Mutations in a minibinder against 5-formyltetrahydrofolate cyclo-ligase

The starting design is a 65-residue minibinder that lays its second and third helices against a largely helical surface of 5-formyltetrahydrofolate cyclo-ligase from Bacteroidota. All structures and outcomes here are computed, not measured in an assay.

Target sequence: MQKKDLRSRYNALRNNLSDDALVNSSLSIANRALQLPTSVWKSDYYHLFLPIAEKKEIDTSFLLSILQGKDKHVVLPKVVDSENMIHFLLTDSTRLKKSKWSIPEPVDGIEIAPNKIDVVFVPLLAFDGQGQRVGYGKGFYDRFLAQCRKDTIKIGLSLFEAEERISDFEESDIPLDFCVTPKKVYSFSEV

Starting design: MRFTEEEVRELKKYMLRLFEENGVEISDKKADSLVRFFVEDQDSEEDFLILVKAVLKYVIRKQRR

Predicted structure:
């Protein structure tokens, strides 16, 4: 199935979720993420998106609380133009403000270069059994991940199970290493 | 499951105490469901407690004015 059709299907599925189902799935994803291997949890710097509530995105606040409880460095994105993001360390002094697109973003702070990030949690609409993903169509995360280290771990968070196959992926698309759903952890790397 | 039934009961008691200390009510049935949901997949008390605190933070935020 092509990315365009998957975007349409998964936006519809997402919009049909009740608020309770979204919260329960978000908690289940956070609980399931603890099953990720030690190679993930021994890392220091974790990049985490904050949800756009109006778009029924996964509530990453549960996962954020886990990362903070494990004393991890959390890095938040900020959109700076139509193509690019910059990244700030989350601290006790971090102030968040909604952007024009209703994204909670840090106002300012200590900027973190992409090559310092060990783990990236990647927003998506759909993914397949090969670790290919469908995002919102703007390419922010493919461009961001291209700036990260090759050994930076890429972890999708998904409300829904894997699609069989995304047929129109591009060579410039950067695949996931893992994806976490309410039901399981997918691994796309050799054990 | 990595926890004995006695350990699950003790974890449930601890969770209920944390909820009570934070002014959060939860029915016994719901508390039991939540504890068993977490212990099904967790192999450490530390991870269990981190998840409980994550839920508490969420519930407290929902109750704010």
């Amino acid at each position: 199935m092509q990315k365009k059709d998957l975007r349409s299907r998964y936006n519809a599925l997402r919009n049909n979720l009740s608020d309770d189902a979204l919260v329960n799935s978000s908690l289940s994803i956070a609980n399931r993420a603890l099953q990720l291997p030690t190679s993930v949890w021994k890392s220091d710097y974790y990049h985490l998106f904050l949800p756009i509530a109006e778009k029924k995105e996964i509530d990453t606040s549960f996962l954020l609380s886990i990362l903070q409880g494990k004393d991890k460095h959390v890095v938040l994105p900020k959109v700076v133009d139509s193509e690019n993001m910059i990244h700030f360390l989350l601290t006790d002094s971090t102030r968040l403000k909604k952007s024009k697109w209703s994204i909670p973003e840090p106002v300012d702070g200590i900027e973190i270069a992409p090559n310092k990030i060990d783990v990236v949690f990647v927003p998506l609409l759909a993914f397949d059994g090969q670790g290919q993903r469908v995002g919102y169509g703007k390419g922010f995360y493919d461009r961001f991940l291209a700036q990260c280290r090759k050994d930076t771990i890429k972890i999708g968070l998904s409300l829904f199970e894997a699609e069989e196959r995304i047929s129109d992926f591009e060579e410039s698309d950067i695949p996931l290493d893992f994806c976490v759903t309410p039901k399981k952890v997918y691994s796309f790397s050799e054990v | 499951m990595r926890f004995t039934e006695e350990e699950v009961r003790e974890l449930k008691k601890y969770m209920l105490r944390l909820f009570e200390e934070n002014g959060v009510e939860i029915s016994d049935k719901k508390a039991d469901s939540l504890v068993r949901f977490f212990v099904e997949d967790q192999d450490s008390e530390e991870d269990f407690l981190i998840l409980v605190k994550a839920v508490l933070k969420y519930v407290i935020r929902k109750q704010r004015r």

On binder helix 2, F37 and F38 cover target L27, S28 and N31, and D41 pairs with target R32. The binder's loop residue Q42 hydrogen-bonds to target N31. From helix 3, I50, L51, V55 and Y58 meet a hydrophobic patch formed by target V23, L27, L34, F62 and I66, while D47 forms a salt bridge with target K70. Below, residues belong to the binder unless assigned to the target.

1. In the predictions, F37→R, D47→N and R61→N together appear to boost binding over the starting design. Where F37 rests against target S28 and N31, arginine hydrogen-bonds to target N24 and S28 and lies along target L27, which plausibly suits this polar stretch better. N47 gives up the salt bridge to target K70, and N61 the hydrogen bond to target S61. No mutation is tested alone, and all three carry forward as the current lead.

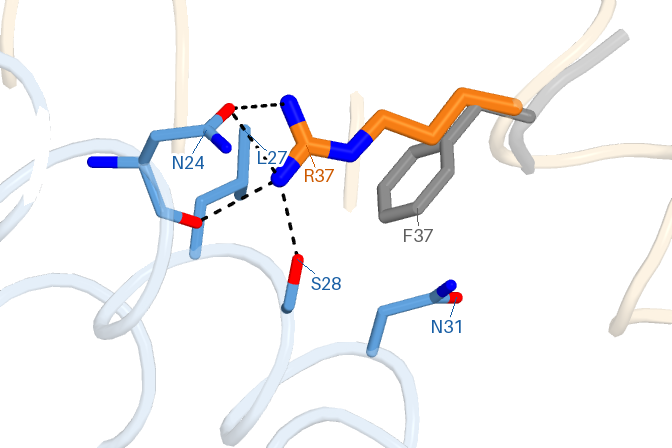
F37→R beside target N24, L27, S28 and N31, with the old side chain gray, the new one orange and target residues blue. These views use one predicted model apiece and draw its polar contacts as dashes; only those that persist from model to model count as bonds in the text.

2. According to the structural model, R37→K, D41→Q, L51→P and V55→I greatly decrease binding. The design cannot be placed reliably on the target. In the current lead, L51 contacts target N31 and L34 from within helix 3, which proline would probably distort. Glutamine also lacks the charge that pairs D41 with target R32.

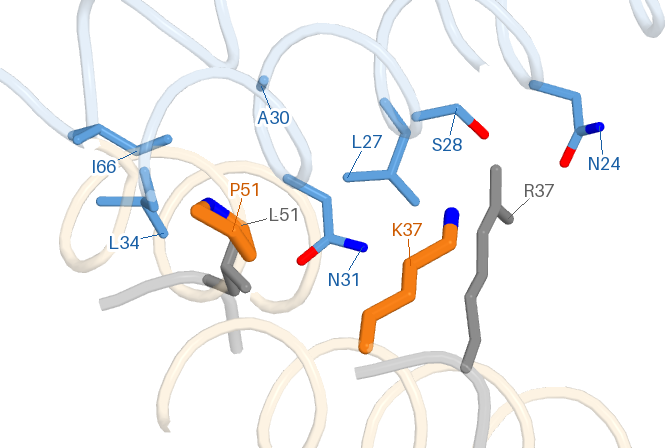
R37→K and L51→P, overlaid on the earlier pose near target N24, S28, N31 and L34.

3. With L34→I, R37→N, N47→V and A54→Y, the binder's predicted hold loosens sharply, and no dependable pose emerges. Asparagine may be too short to reproduce the bonds from R37 to target N24 and S28, and tyrosine may crowd target F62 and S65, which A54 only grazes.

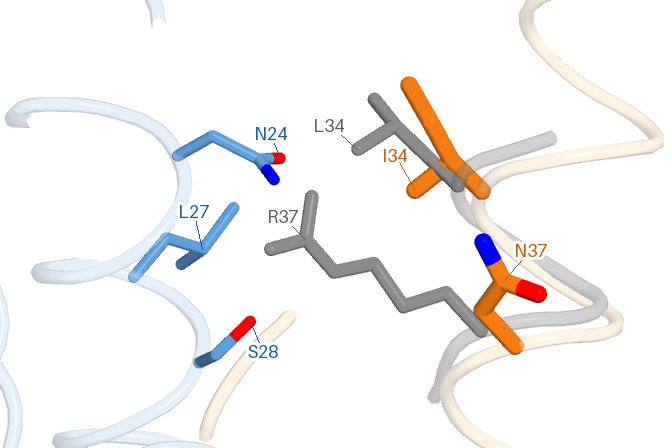
R37→N and L34→I, overlaid on the earlier pose near target N24, L27 and S28.

4. As computed, R2→K, F38→E, Q42→I and N47→D appear to compromise binding severely. The bound arrangement is uncertain, so only the old contacts offer clues. The design removes the F38 ring from target L27, and isoleucine cannot supply the side-chain hydrogen bonds that Q42 makes to target N31.

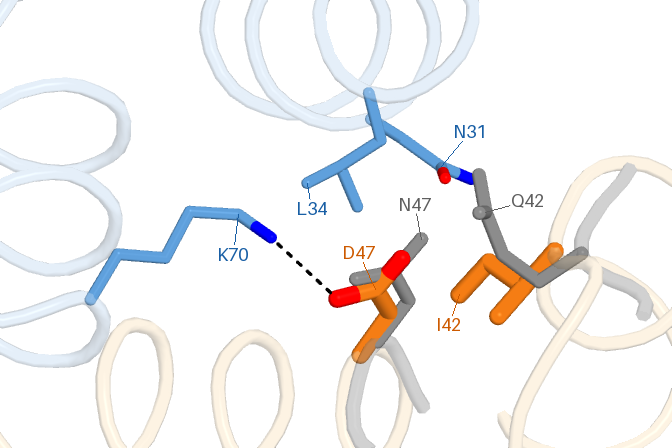
Q42→I and N47→D beside target N31, L34 and K70.

5. According to the model, D41→A, N47→D and I50→L increase binding. A41 exchanges a salt bridge to target R32 for packing against target N31 and R32, and keeps its backbone hydrogen bond to target Q35. D47 restores the salt bridge to target K70, and L50 touches target G69 and K70 rather than I66 and K70. These contacts may outweigh the losses, which include R37 packing against target L27 and the bond from Q42 to the backbone of target N31. This design becomes the current lead.

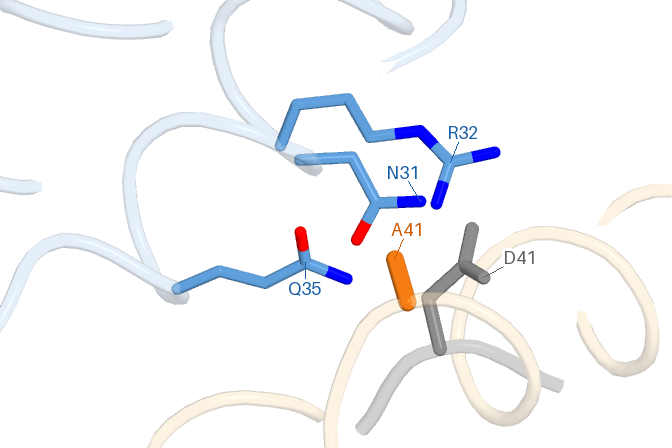
D41→A beside target N31, R32 and Q35.

6. With F38→Y, L50→V and V55→I, the modelled hold becomes much looser, leaving no trustworthy placement. F38 and V55 both contact target L27 in the current lead, so extra bulk there may fit poorly. The shorter valine at position 50 may also fall short of target G69 and K70.

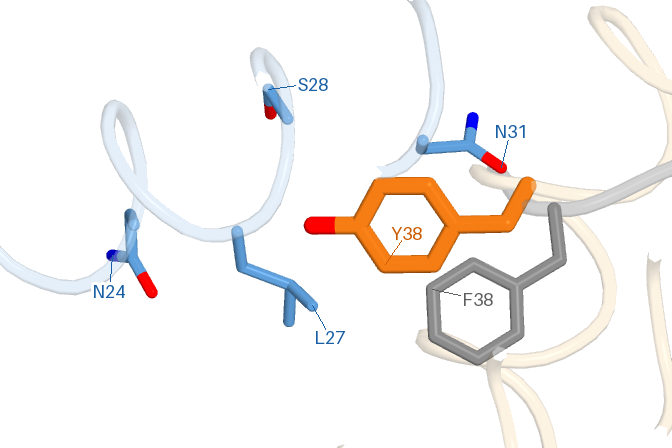
F38→Y beside target N24, L27, S28 and N31.

7. In the predictions, R37→V, A41→L and A54→R appear to weaken binding greatly, and the binder's position is unresolved. Valine has no polar group to replace the arginine's bonds to target N24 and S28. The other mutations put long side chains where alanines sit against target N31, R32 and F62, possibly overfilling those spaces.

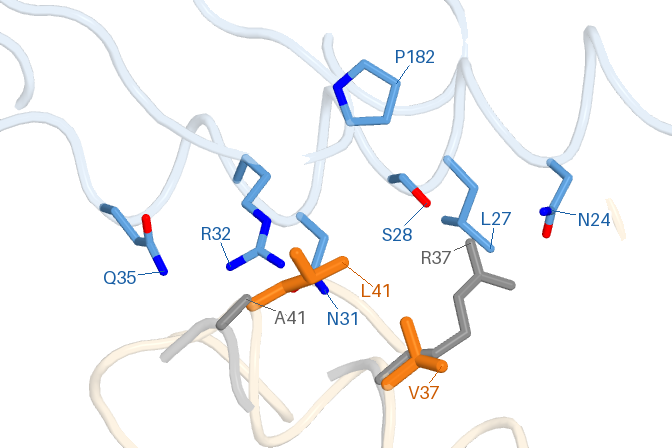
R37→V and A41→L, overlaid on the earlier pose near target N24, S28, N31, R32 and Q35.

8. According to the structural model, F38→E, Q42→I and D47→S decrease binding by a wide margin. No reliable complex is obtained. Q42 and D47 both lie against target L34 in the current lead, and the small, neutral serine cannot keep the salt bridge to target K70, which may be part of the cost.

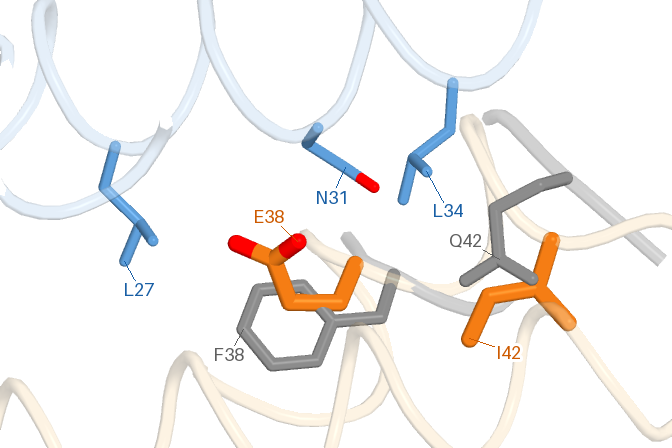
Q42→I and F38→E, overlaid on the earlier pose near target L27, N31 and L34.

9. With T4→S, K13→E and F38→E, the predicted hold loosens greatly. Position 38 trades packing against target L27 for contact and hydrogen bonds with target S28 and N31. Q42 regains its bond to the backbone of target N31 and L51 reaches target L27, but R37 loses bonds to target S28, N31 and the N24 backbone. Positions 4 and 13 make no lasting target contact, and this mixed exchange does not clearly explain the drop.

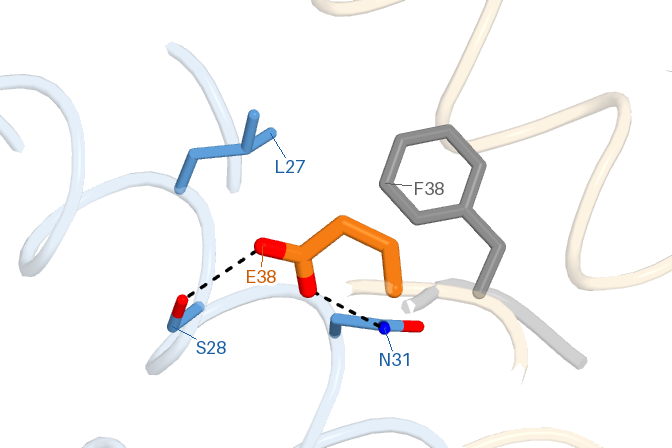
F38→E beside target L27, S28 and N31.

10. As computed, I26→M, F38→E, L49→K and K57→N appear to boost binding, and all four enter the current lead. E38 again bonds to target S28 and N31, with the same shifts at R37, Q42 and L51 as in design 9. Here, however, it keeps contact with target L27, which binder L34 now also meets. N57 hydrogen-bonds to target S65, whereas K57 bonds to target Q68, and positions 26 and 49 stay off the interface. Better cover of target L27 or the new helix 3 bond may separate this design from design 9, but F38→E alone cannot take the credit.

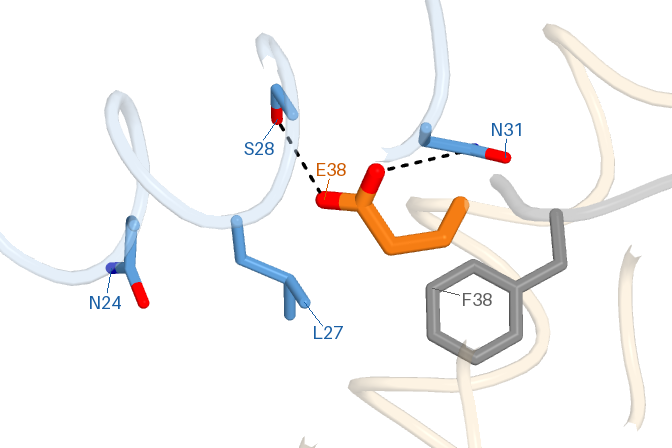
F38→E beside target N24, L27, S28 and N31.

11. According to the model, Q42→S, D47→I and V55→Y strongly decrease binding, with no credible pose. Serine is probably too short to match the bonds from Q42 to target N31, isoleucine cannot pair with target K70, and tyrosine adds considerable bulk beside target L27.

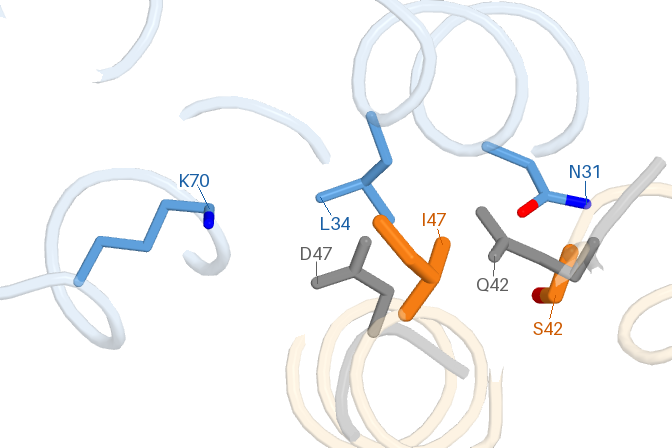
D47→I and Q42→S, overlaid on the earlier pose near target N31, L34 and K70.

12. With L34→Y, A54→M and V55→I, the computed hold is far looser, and the binder's placement is doubtful. In the current lead, L34 and V55 touch target L27, and A54 touches target F62. All three replacements are larger, suggesting that this hydrophobic surface has little spare room.

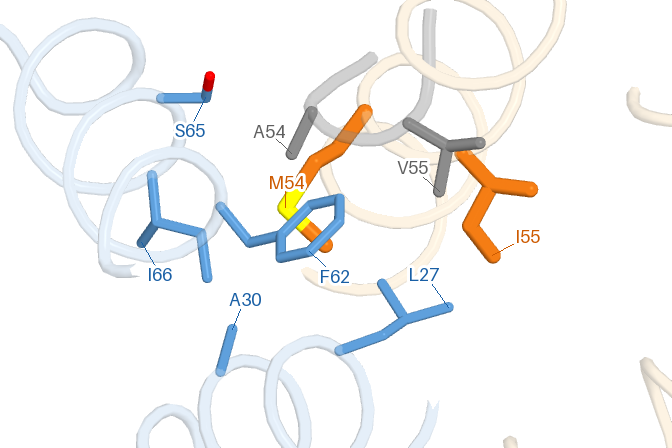
A54→M and V55→I beside target L27, A30, F62, S65 and I66.

13. In the predictions, E40→S, A41→S and Q42→I appear to compromise binding severely. Position 40 has no stable target contact. S41 gains a hydrogen bond to target N31, but I42 merely rests on that residue, losing the glutamine's bonds to its side chain and backbone. The salt bridge from D47 to target K70 and the contact of L51 with target A30 also disappear, suggesting that the disturbance extends into helix 3.

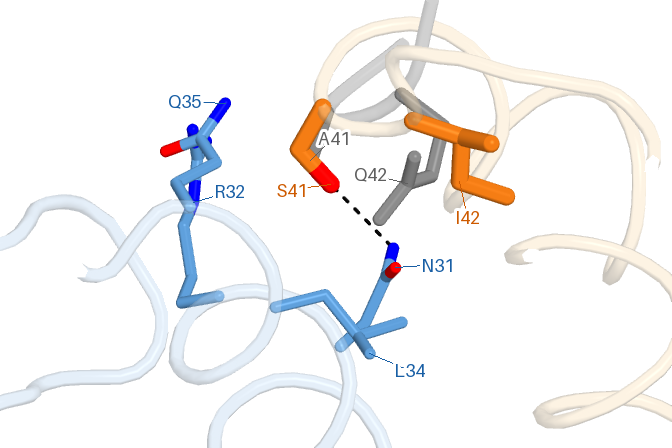
A41→S and Q42→I beside target N31, R32, L34 and Q35.

14. According to the structural model, E38→Q, A41→Q and V55→W greatly decrease binding. Q38 keeps the hydrogen bonds to target S28 and N31, Q41 adds packing against target N31, and W55 extends from target L27 to V23 and F62. R37 loses its bond to target N24, but the contacts otherwise do little to explain so large a decline.

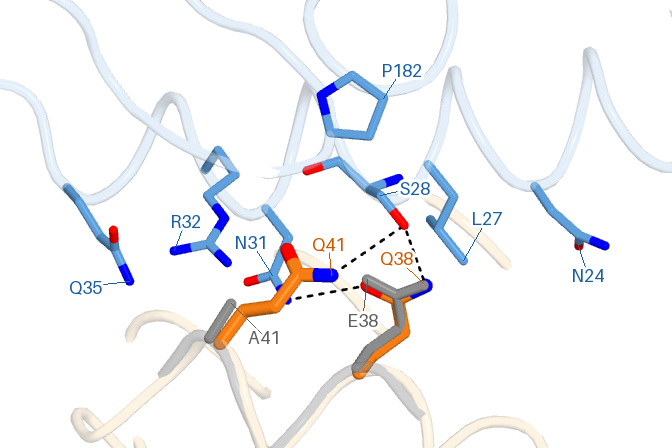
E38→Q and A41→Q beside target L27, S28, N31, R32 and Q35.

15. With F3→Y, A41→S and Q42→I, the predicted hold loosens. Position 3 stays off the interface and S41 keeps the alanine's contacts, while I42 only brushes target N31 instead of hydrogen-bonding to it. As in design 13, D47 loses its salt bridge to target K70 and L51 leaves target A30, which implicates the shared mutations at 41 and 42 without separating them.

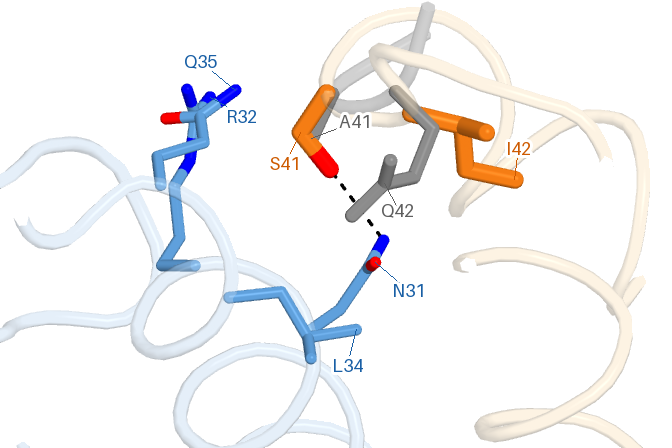
A41→S and Q42→I with target N31, R32, L34 and Q35.

16. As computed, E38→N, D47→A and Y58→Q appear to weaken binding greatly, and no bound pose is well supported. The design shortens the side chain that bonds to target S28 and N31, removes the charge facing target K70, and takes the aromatic ring off target V23 and F62. Any of these could contribute.

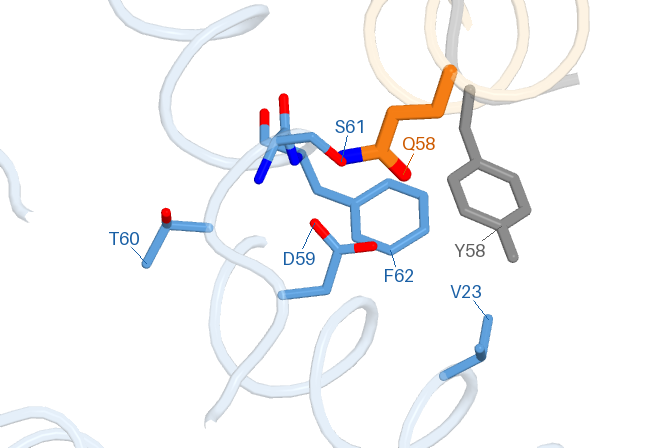
Y58→Q, overlaid on the earlier pose near target V23, D59, S61 and F62.

The best design overall is design 10, which has a confidently modelled interface and is predicted to bind far better than the start. It carries I26→M, F37→R, F38→E, D41→A, L49→K, I50→L, K57→N and R61→N, with position 47 back at its original aspartate.

Final design: MRFTEEEVRELKKYMLRLFEENGVEMSDKKADSLVRREVEAQDSEEDFKLLVKAVLNYVINKQRR

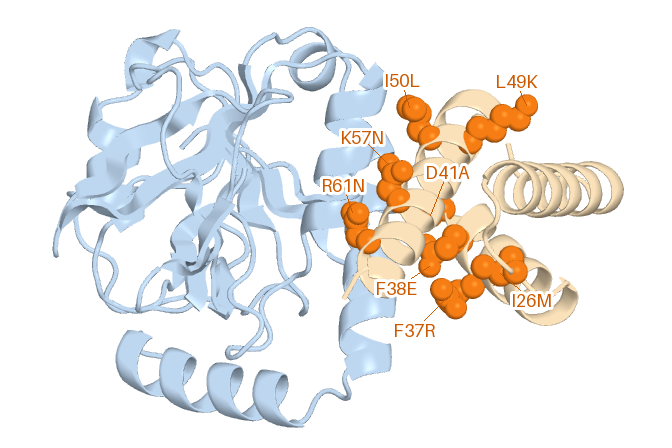
The final complex, with the target pale blue, the binder pale orange and side chains that differ from the start as orange spheres.

Because mutations always come in groups, preferences at single positions remain inferences. Along target N24, S28 and N31, the predictions favor long hydrogen-bonding side chains: arginine at 37, glutamine at 42 and, in a setting that keeps target L27 covered, glutamate at 38. They favor a small alanine at 41 against target R32. Aspartate at 47 pairs with target K70, although asparagine also appears in an improved design, and N57 offers a hydrogen bond to target S65.

For packing, the predictions favor L34, L51 and V55 around target L27, L50 against target G69 and K70, A54 against target F62, and Y58 over target V23 and F62. They disfavor every design that replaces Q42 or R37, enlarges A54 or V55, puts proline in helix 3, or places serine or a nonpolar residue at 47.